Researcher: A tyrosine on one of the target's strands marks this site, offering a binder both its ring and its backbone. The target is a nonstructural protein from Microvirus sp., and the binder is a helical minibinder of 89 residues.

Target: MKTNVYSIYDIIMKTYSLPFYAIHDAHAKRICADLVQRGEGTTVYDHPEDHDLYFLGVYDDHTGLISPEHHPEFVQHLSDYIIPREVKDNE

Starting design: SEEEKLKMVVRLLKPIIRTAEAHKNNPAVEPMLKVILKSQLDYILEYLKDLISEEDIEKVKEAYKGKDSVEAYIEGHKELIKKLEEKLS

In silico complex, binder last:
């Protein structure tokens, strides 16, 4: 079975986050939206404009390999998940 | 197929748990890891809503209900894998 691996790139720090698994792009995007919208205490929440979602490759549990021929593929700007915050509603 | 979806999710949960256990005490990643684990689990439960009972979904949610920690979300993933393996056996 093959599992997709993603990471969030910090454009300012020039580092990739701890990689994470997801079923597919839609799942990885939901995780990023949650970080932007509800991830208090993270740099993604504080500065979503500085972060991009990348697809790193596919993990194969039969071989223990991540697709080594794949370069990180850009998926989404995390600024796209910013929603207006009403201060009184969120406190 | 339903069985193939359940097997795929079990195989997905295993590396999620392993990676989370390896990093659960790392303060540099803990704030982000916490949100990722919760969002992974919530999405997976929605993905499975027509394949497992509401009772089993609620039992998984009880593992982290009212708790906002890496350990609680790891326990949620572990409870889910337990329920899925029981269903597949």
């Amino acid at each position: 079975m093959k599992t997709n691996v993603y990471s969030i790139y910090d454009i300012i720090m020039k580092t990739y986050s701890l990689p994470f698994y997801a079923i597919h792009d839609a799942h990885a995007k939901r995780i990023c939206a949650d970080l932007v919208q509800r991830g208090e205490g993270t740099t993604v929440y504080d500065h979503p404009e500085d972060h991009d979602l990348y697809f790193l490759g596919v993990y194969d549990d039969h071989t223990g390999l991540i697709s080594p021929e794949h370069h990180p593929e850009f998926v989404q700007h995390l600024s796209d998940y910013i929603i207006p915050r009403e201060v009184k509603d969120n406190e | 197929s339903e069985e193939e979806k359940l097997k795929m999710v079990v195989r997905l949960l295993k590396p999620i748990i392993r990676t989370a256990e390896a990093h659960k005490n790392n303060p540099a990643v803990e704030p982000m890891l916490k949100v990722i684990l919760k969002s992974q689990l919530d999405y997976i439960l929605e993905y499975l809503k027509d394949l497992i009972s509401e009772e089993d979904i609620e039992k998984v949610k009880e593992a982290y209900k009212g708790k906002d920690s890496v350990e609680a979300y790891i326990e949620g993933h572990k409870e889910l894998i337990k329920k899925l393996e029981e269903k597949l056996s």

How do they meet?

Modeller: The structures and outcomes here are all computed, so any statement about binding is a prediction with no measurement behind it. The binder's first helix runs past the target's Met1, Tyr21 and Leu18. Its second lies along the target helix bearing His27, Arg30, Ile31, Asp34 and Leu35. Each variant is compared with the reference, the best design so far.

Researcher: Take L12Y, P31T, S39D and Q40K. Binder Leu12 touches target Ile23, and Pro31 grazes Gly41 and Thr42. Ser39 hydrogen-bonds to target Asp34, and Gln40 to the backbone of Tyr21. What happens?

Modeller: This variant is expected to reduce affinity greatly. Its placement is too uncertain to read contacts from. An aspartate facing target Asp34 could be repelled, and lysine may not replace glutamine's backbone bond, but no mutation is isolated.

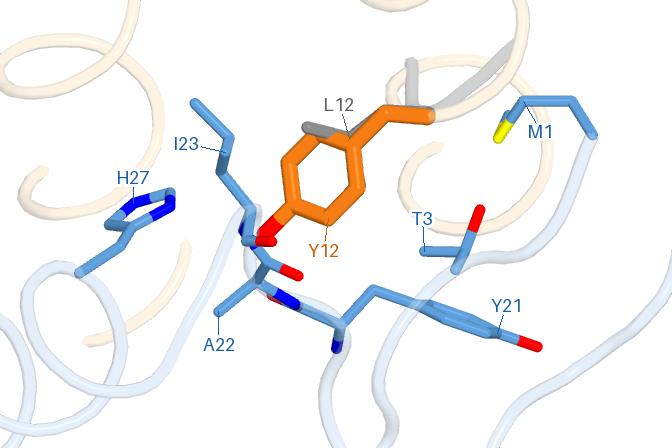
L12Y, laid onto the earlier pose near target Tyr21, Ala22 and Ile23, with the old side chain gray, the new one orange and target residues blue. Each close-up shows one of several predicted models, with close polar atoms joined by dashes; the text goes by what most predictions agree on, which may be fewer bonds.

Researcher: What about Y43W? Binder Tyr43, on the second helix, rests against target Ile23, His24, His27 and Arg30.

Modeller: Tryptophan is expected to reduce affinity. It touches the same residues, so contacts alone don't explain the loss. Perhaps the larger ring fits less comfortably.

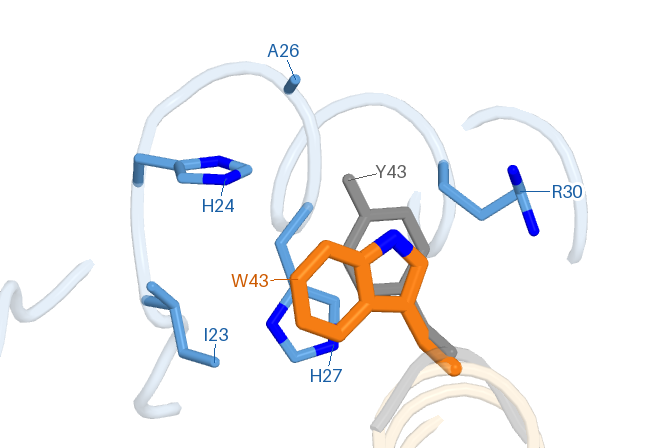
Y43W beside target Ile23, His24, His27 and Arg30.

Researcher: Consider P15L, V35Y, Q40M and Y43G. Binder Pro15 touches target Tyr21, Val35 meets Asp34 and Leu35, and Gln40 and Tyr43 both lean on His27.

Modeller: Together they are expected to reduce affinity sharply. Binder Leu15 adds target Tyr59, and Tyr35 reaches Arg38 and Gly39. Met40 lies against target Phe20 and Tyr21 and has a backbone hydrogen bond with His27, but loses the bond to Tyr21, while Gly43 only brushes His27. Those losses plausibly outweigh the gains, though the blame can't be divided.

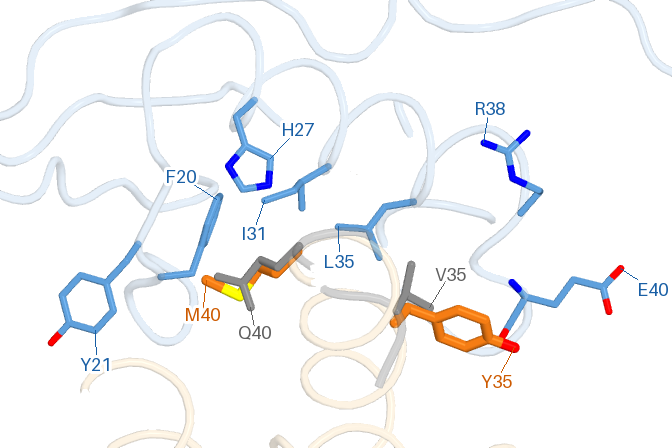
V35Y and Q40M among target Phe20, Tyr21, His27, Leu35 and Arg38.

Researcher: And R11K, H23F, I36E and Y43H? Binder Arg11 touches target Met1 and forms a salt bridge with Asp61. Binder His23 meets Leu18, Ile36 meets Phe20 and Ile31, and Tyr43 has its usual neighbours.

Modeller: The set is expected to reduce affinity. Binder Lys11 and Phe23 keep the old contacts, and Glu36 trades target Phe20 for Leu35. Binder His43 hydrogen-bonds to target Arg30 and Asp34 but leaves Ile23 and His24. The polar gains may not repay the lost packing, although any of the mutations could contribute.

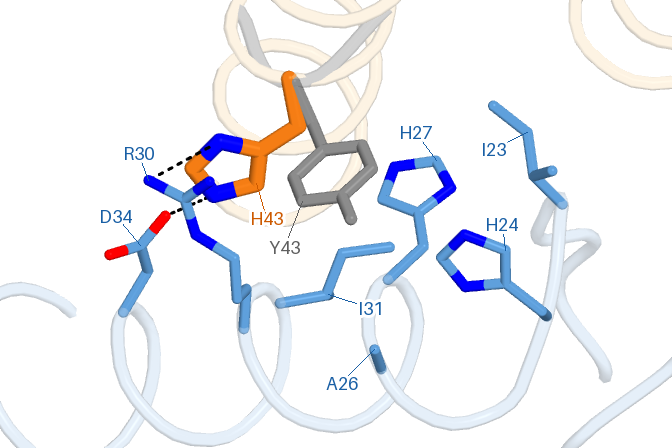
Y43H with target Ile23, His24, His27, Arg30 and Asp34.

Researcher: How does T19Q fare? Binder Thr19, on the first helix, only skims target Tyr21.

Modeller: It is expected to leave affinity about the same, so it isn't kept. Gln19 touches target Leu18 and hydrogen-bonds to the backbone of Pro19. That bond may merely replace one to water.

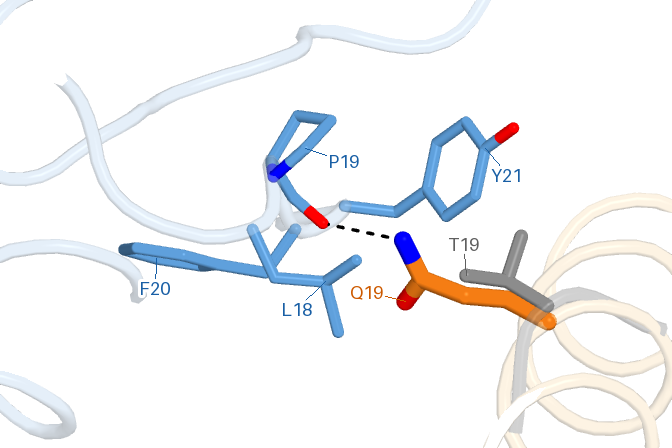
T19Q near target Leu18, Pro19 and Tyr21.

Researcher: What of R11A, which shortens the binder arginine touching target Met1 and pairing with Asp61?

Modeller: This mutation is expected to enhance affinity, and the variant becomes the reference. Ala11 still touches Met1 but has no salt bridge. Binder Leu12 gains target Thr3 and Ala22, and Ile36 gains Leu35. The salt bridge was probably worth little, and a small, helix-friendly residue may let the binder settle closer.

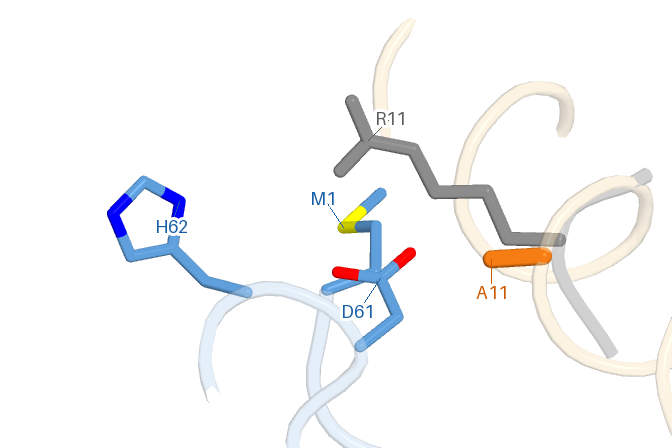
R11A beside target Met1, Asp61 and His62.

Researcher: Does T19Q behave differently in this reference, where binder Thr19 touches target Leu18?

Modeller: Again affinity is expected to stay roughly level, and threonine remains. Gln19 keeps Leu18 and bonds to the target's Pro19 backbone, while binder Leu12 loses target Ile23 and Ile36 loses Leu35. The extra bond seems to bring no net benefit in either setting.

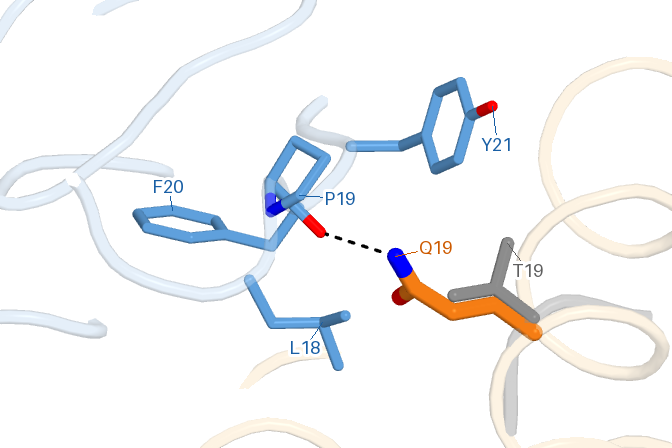
T19Q alongside target Leu18, Pro19 and Phe20.

Researcher: Suppose we combine H23I, V35L, S39N and Y43T. Binder His23 touches target Leu18, while Val35, Ser39 and Tyr43 line the target helix, with Ser39 bonded to Asp34.

Modeller: That is expected to reduce affinity severely. The binder adopts a different pose: its Leu35 moves to target Met1, Asn39 touches Tyr21, and Thr43 hydrogen-bonds to Tyr21. Changing so much of the second helix's face probably removes what holds it in register.

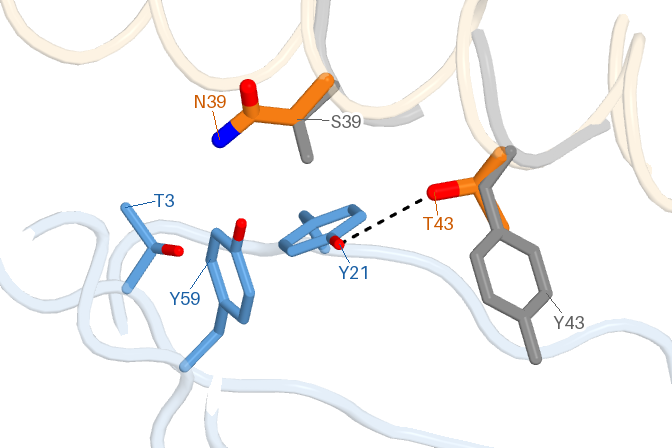
Y43T and S39N, with the old binder laid onto the new pose, near target Thr3, Tyr21 and Tyr59.

Researcher: What does Y47L do? Binder Tyr47, further along the second helix, touches only target Ile23.

Modeller: Leucine is expected to reduce affinity by a wide margin. It hardly reaches Ile23, binder Leu12 loses target Ala22, and Ile44 loses His27. The ring's reach seems to steady packing well beyond its own contact.

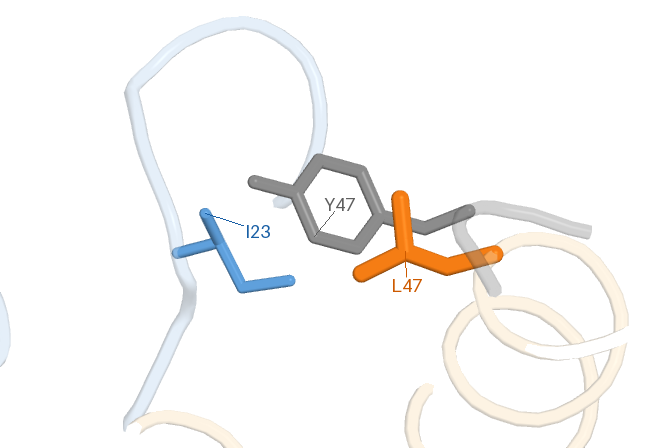
Y47L next to target Ile23.

Researcher: And P15L alone? Binder Pro15 sits within the first helix, against target Tyr21.

Modeller: On its own it is expected to enhance affinity, giving a new reference. Leu15 keeps Tyr21 and adds target Thr3 and Tyr59, while binder Leu12 gives up Thr3. Leucine likely covers this strand surface better and restores a helical hydrogen bond that proline cannot donate. Its companions in the earlier combination may have masked the benefit.

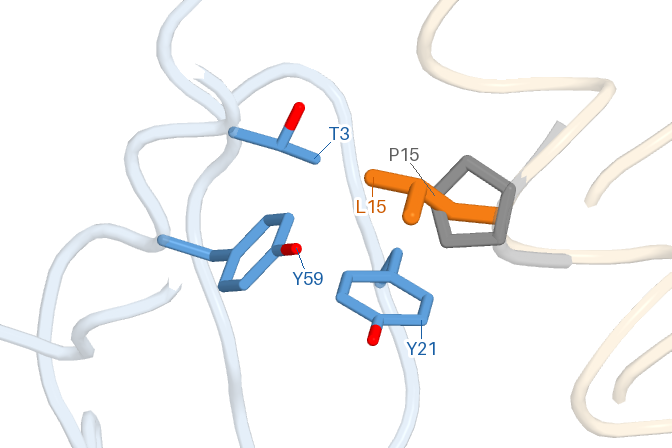
P15L among target Thr3, Tyr21 and Tyr59.

Researcher: How about I44P, where binder Ile44 contacts target His27?

Modeller: Proline is expected to reduce affinity drastically. It makes only glancing contact with target Ile23 and His27, and binder Gln40 stops packing against His27. Binder Ser39 and Tyr43 gain hydrogen bonds to target His27 and His24, but proline probably distorts the helix as well as removing useful bulk.

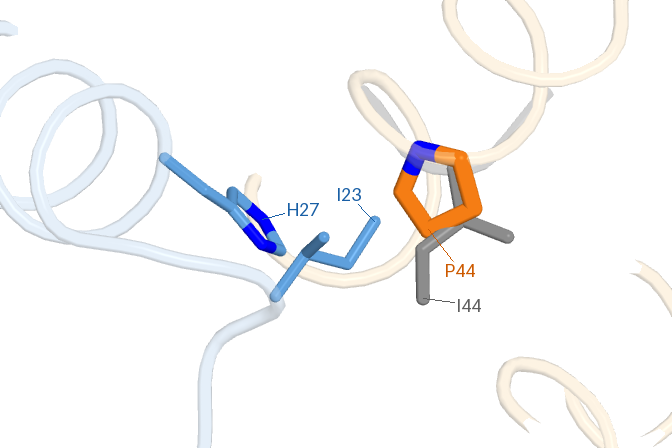
I44P beside target Ile23 and His27.

Researcher: Take L12M, M32F, K34R and I36V. Binder Leu12 now touches target Tyr21 and Ala22, Met32 meets Leu35, and Ile36 meets Phe20, Ile31 and Leu35. Lys34 has no lasting contact.

Modeller: The combination is expected to enhance affinity, and all of it enters the reference. Binder Met12 adds target Thr3 and Ile23, Phe32 adds Ser17 and Phe20, Val36 keeps its predecessor's partners, and Arg34 just grazes Glu40. Binder Pro31 also gains target Gly41, and Ile44 gains Ile23. Fuller hydrophobic packing is a likely reason, but no single mutation can take the credit.

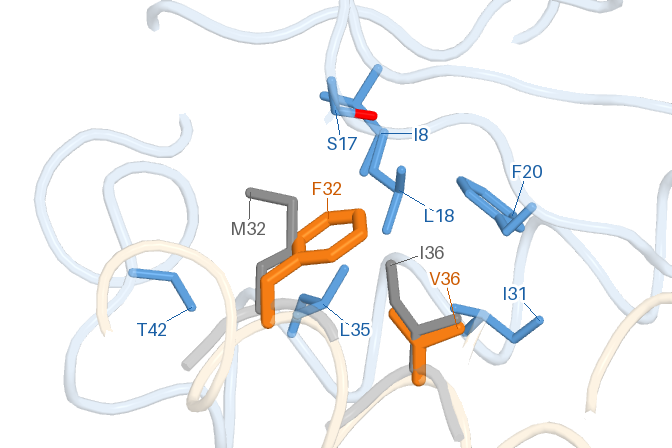
M32F and I36V among target Ser17, Phe20, Ile31 and Leu35.

Researcher: What about V36E? Binder Val36 faces the hydrophobic target residues Phe20, Ile31 and Leu35.

Modeller: Glutamate is expected to leave affinity essentially unchanged, and valine stays. Glu36 keeps Phe20 and Ile31 but loses Leu35, while binder Gln40 swaps packing against target His27 for a hydrogen bond. Glutamate's carbon stem may do the packing while its charge points toward water.

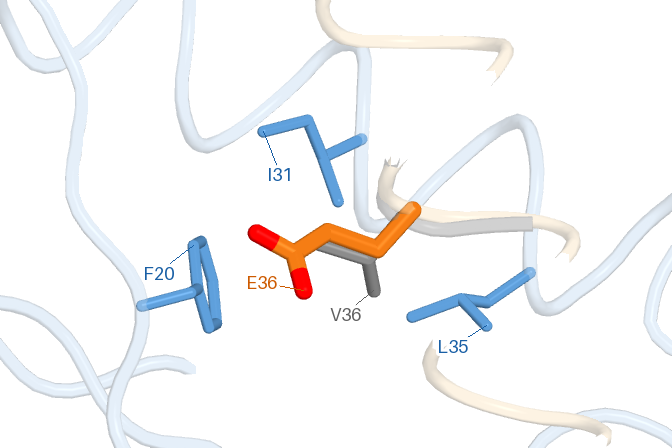
V36E with target Phe20, Ile31 and Leu35.

Researcher: And M8L? Binder Met8, early in the first helix, now lightly brushes target Met1 and Lys2.

Modeller: Affinity is expected to hold steady, so the reference stands. Leu8 sits more firmly against Met1, but the end of the target chain may be too mobile to reward that.

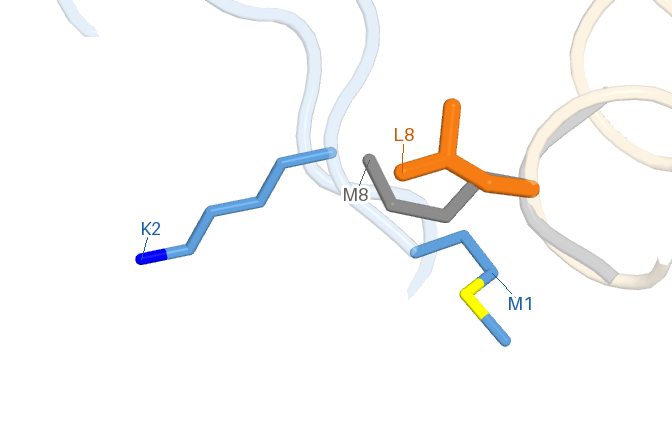
M8L near target Met1 and Lys2.

Researcher: What does Y43T do alone? Binder Tyr43 still spans target Ile23, His24, His27 and Arg30.

Modeller: It is expected to reduce affinity. Thr43 keeps only His27 and Arg30, binder Gln40 stops packing against target His27, and Ile44 loses Ile23. Threonine seems too short for the span. Since tryptophan also fares worse, shape probably matters along with size.

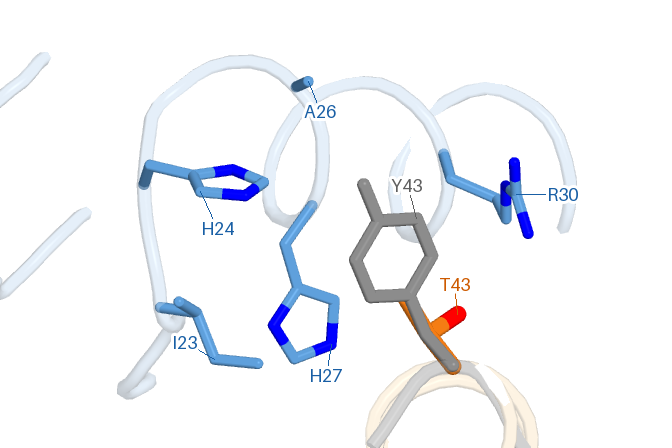
Y43T beside target Ile23, His24, His27 and Arg30.

Researcher: Consider T19N, H23Y, F32M and E54K. Binder Thr19 and His23 touch target Leu18, and Phe32 meets Ser17, Phe20 and Leu35. Glu54, on the third helix, has no regular target partner.

Modeller: This variant is expected to reduce affinity. Binder Asn19 only skirts target Leu18 and Pro19, Tyr23 keeps Leu18, and Lys54 finds no stable partner. Binder Met32 loses target Phe20, and Pro31 loses Gly41. That fits a useful role for the ring at position 32 without isolating it.

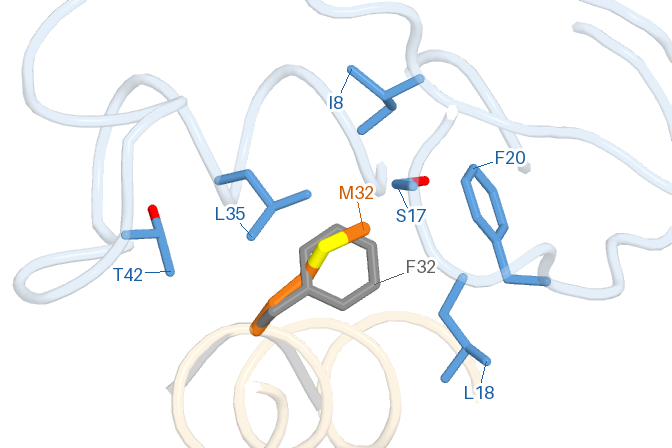
F32M near target Ser17, Phe20 and Leu35.

Researcher: Which design comes out best?

Modeller: The one carrying R11A, L12M, P15L, M32F, K34R and I36V. It is expected to enhance affinity greatly over the start, and its interface is predicted with confidence.

Final design: SEEEKLKMVVAMLKLIIRTAEAHKNNPAVEPFLRVVLKSQLDYILEYLKDLISEEDIEKVKEAYKGKDSVEAYIEGHKELIKKLEEKLS

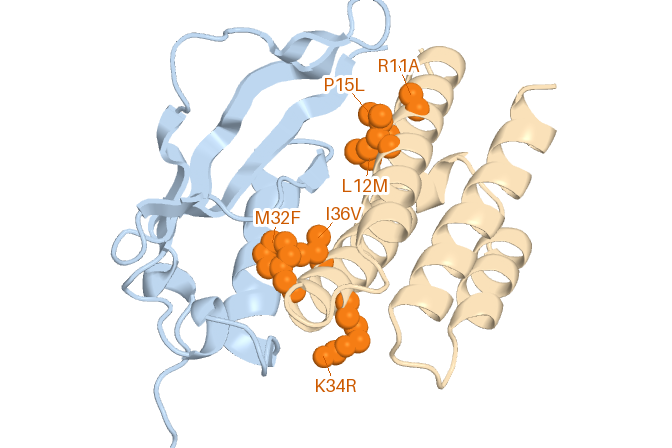
The final complex, with the target pale blue, the binder pale orange and side chains that differ from the start as orange spheres.

Researcher: So what does this target want from a binder?

Modeller: The predictions favor two helices covering the surface around target Tyr21 and Ile23 and the neighbouring helix. On the binder's first helix, they favor alanine at 11, even at the cost of a salt bridge, and leucine at 15 against target Tyr21 and Tyr59. On the second, they favor tyrosines at 43 and 47 and isoleucine at 44, gathered around target Ile23 and His27.

Binder Met12 and Phe32 broaden the hydrophobic contact, though their support comes only from combinations. Ser39 and Gln40 supply hydrogen bonds to target Asp34 and the Tyr21 backbone and look worth keeping, but neither is changed alone. Binder positions 8, 19 and 36 each tolerate an alternative without predicted gain.

The predictions argue against proline at 15 or 44, a shorter side chain at 47, and either shrinking or enlarging the tyrosine at 43. Here they reward close packing more consistently than added polar bonds.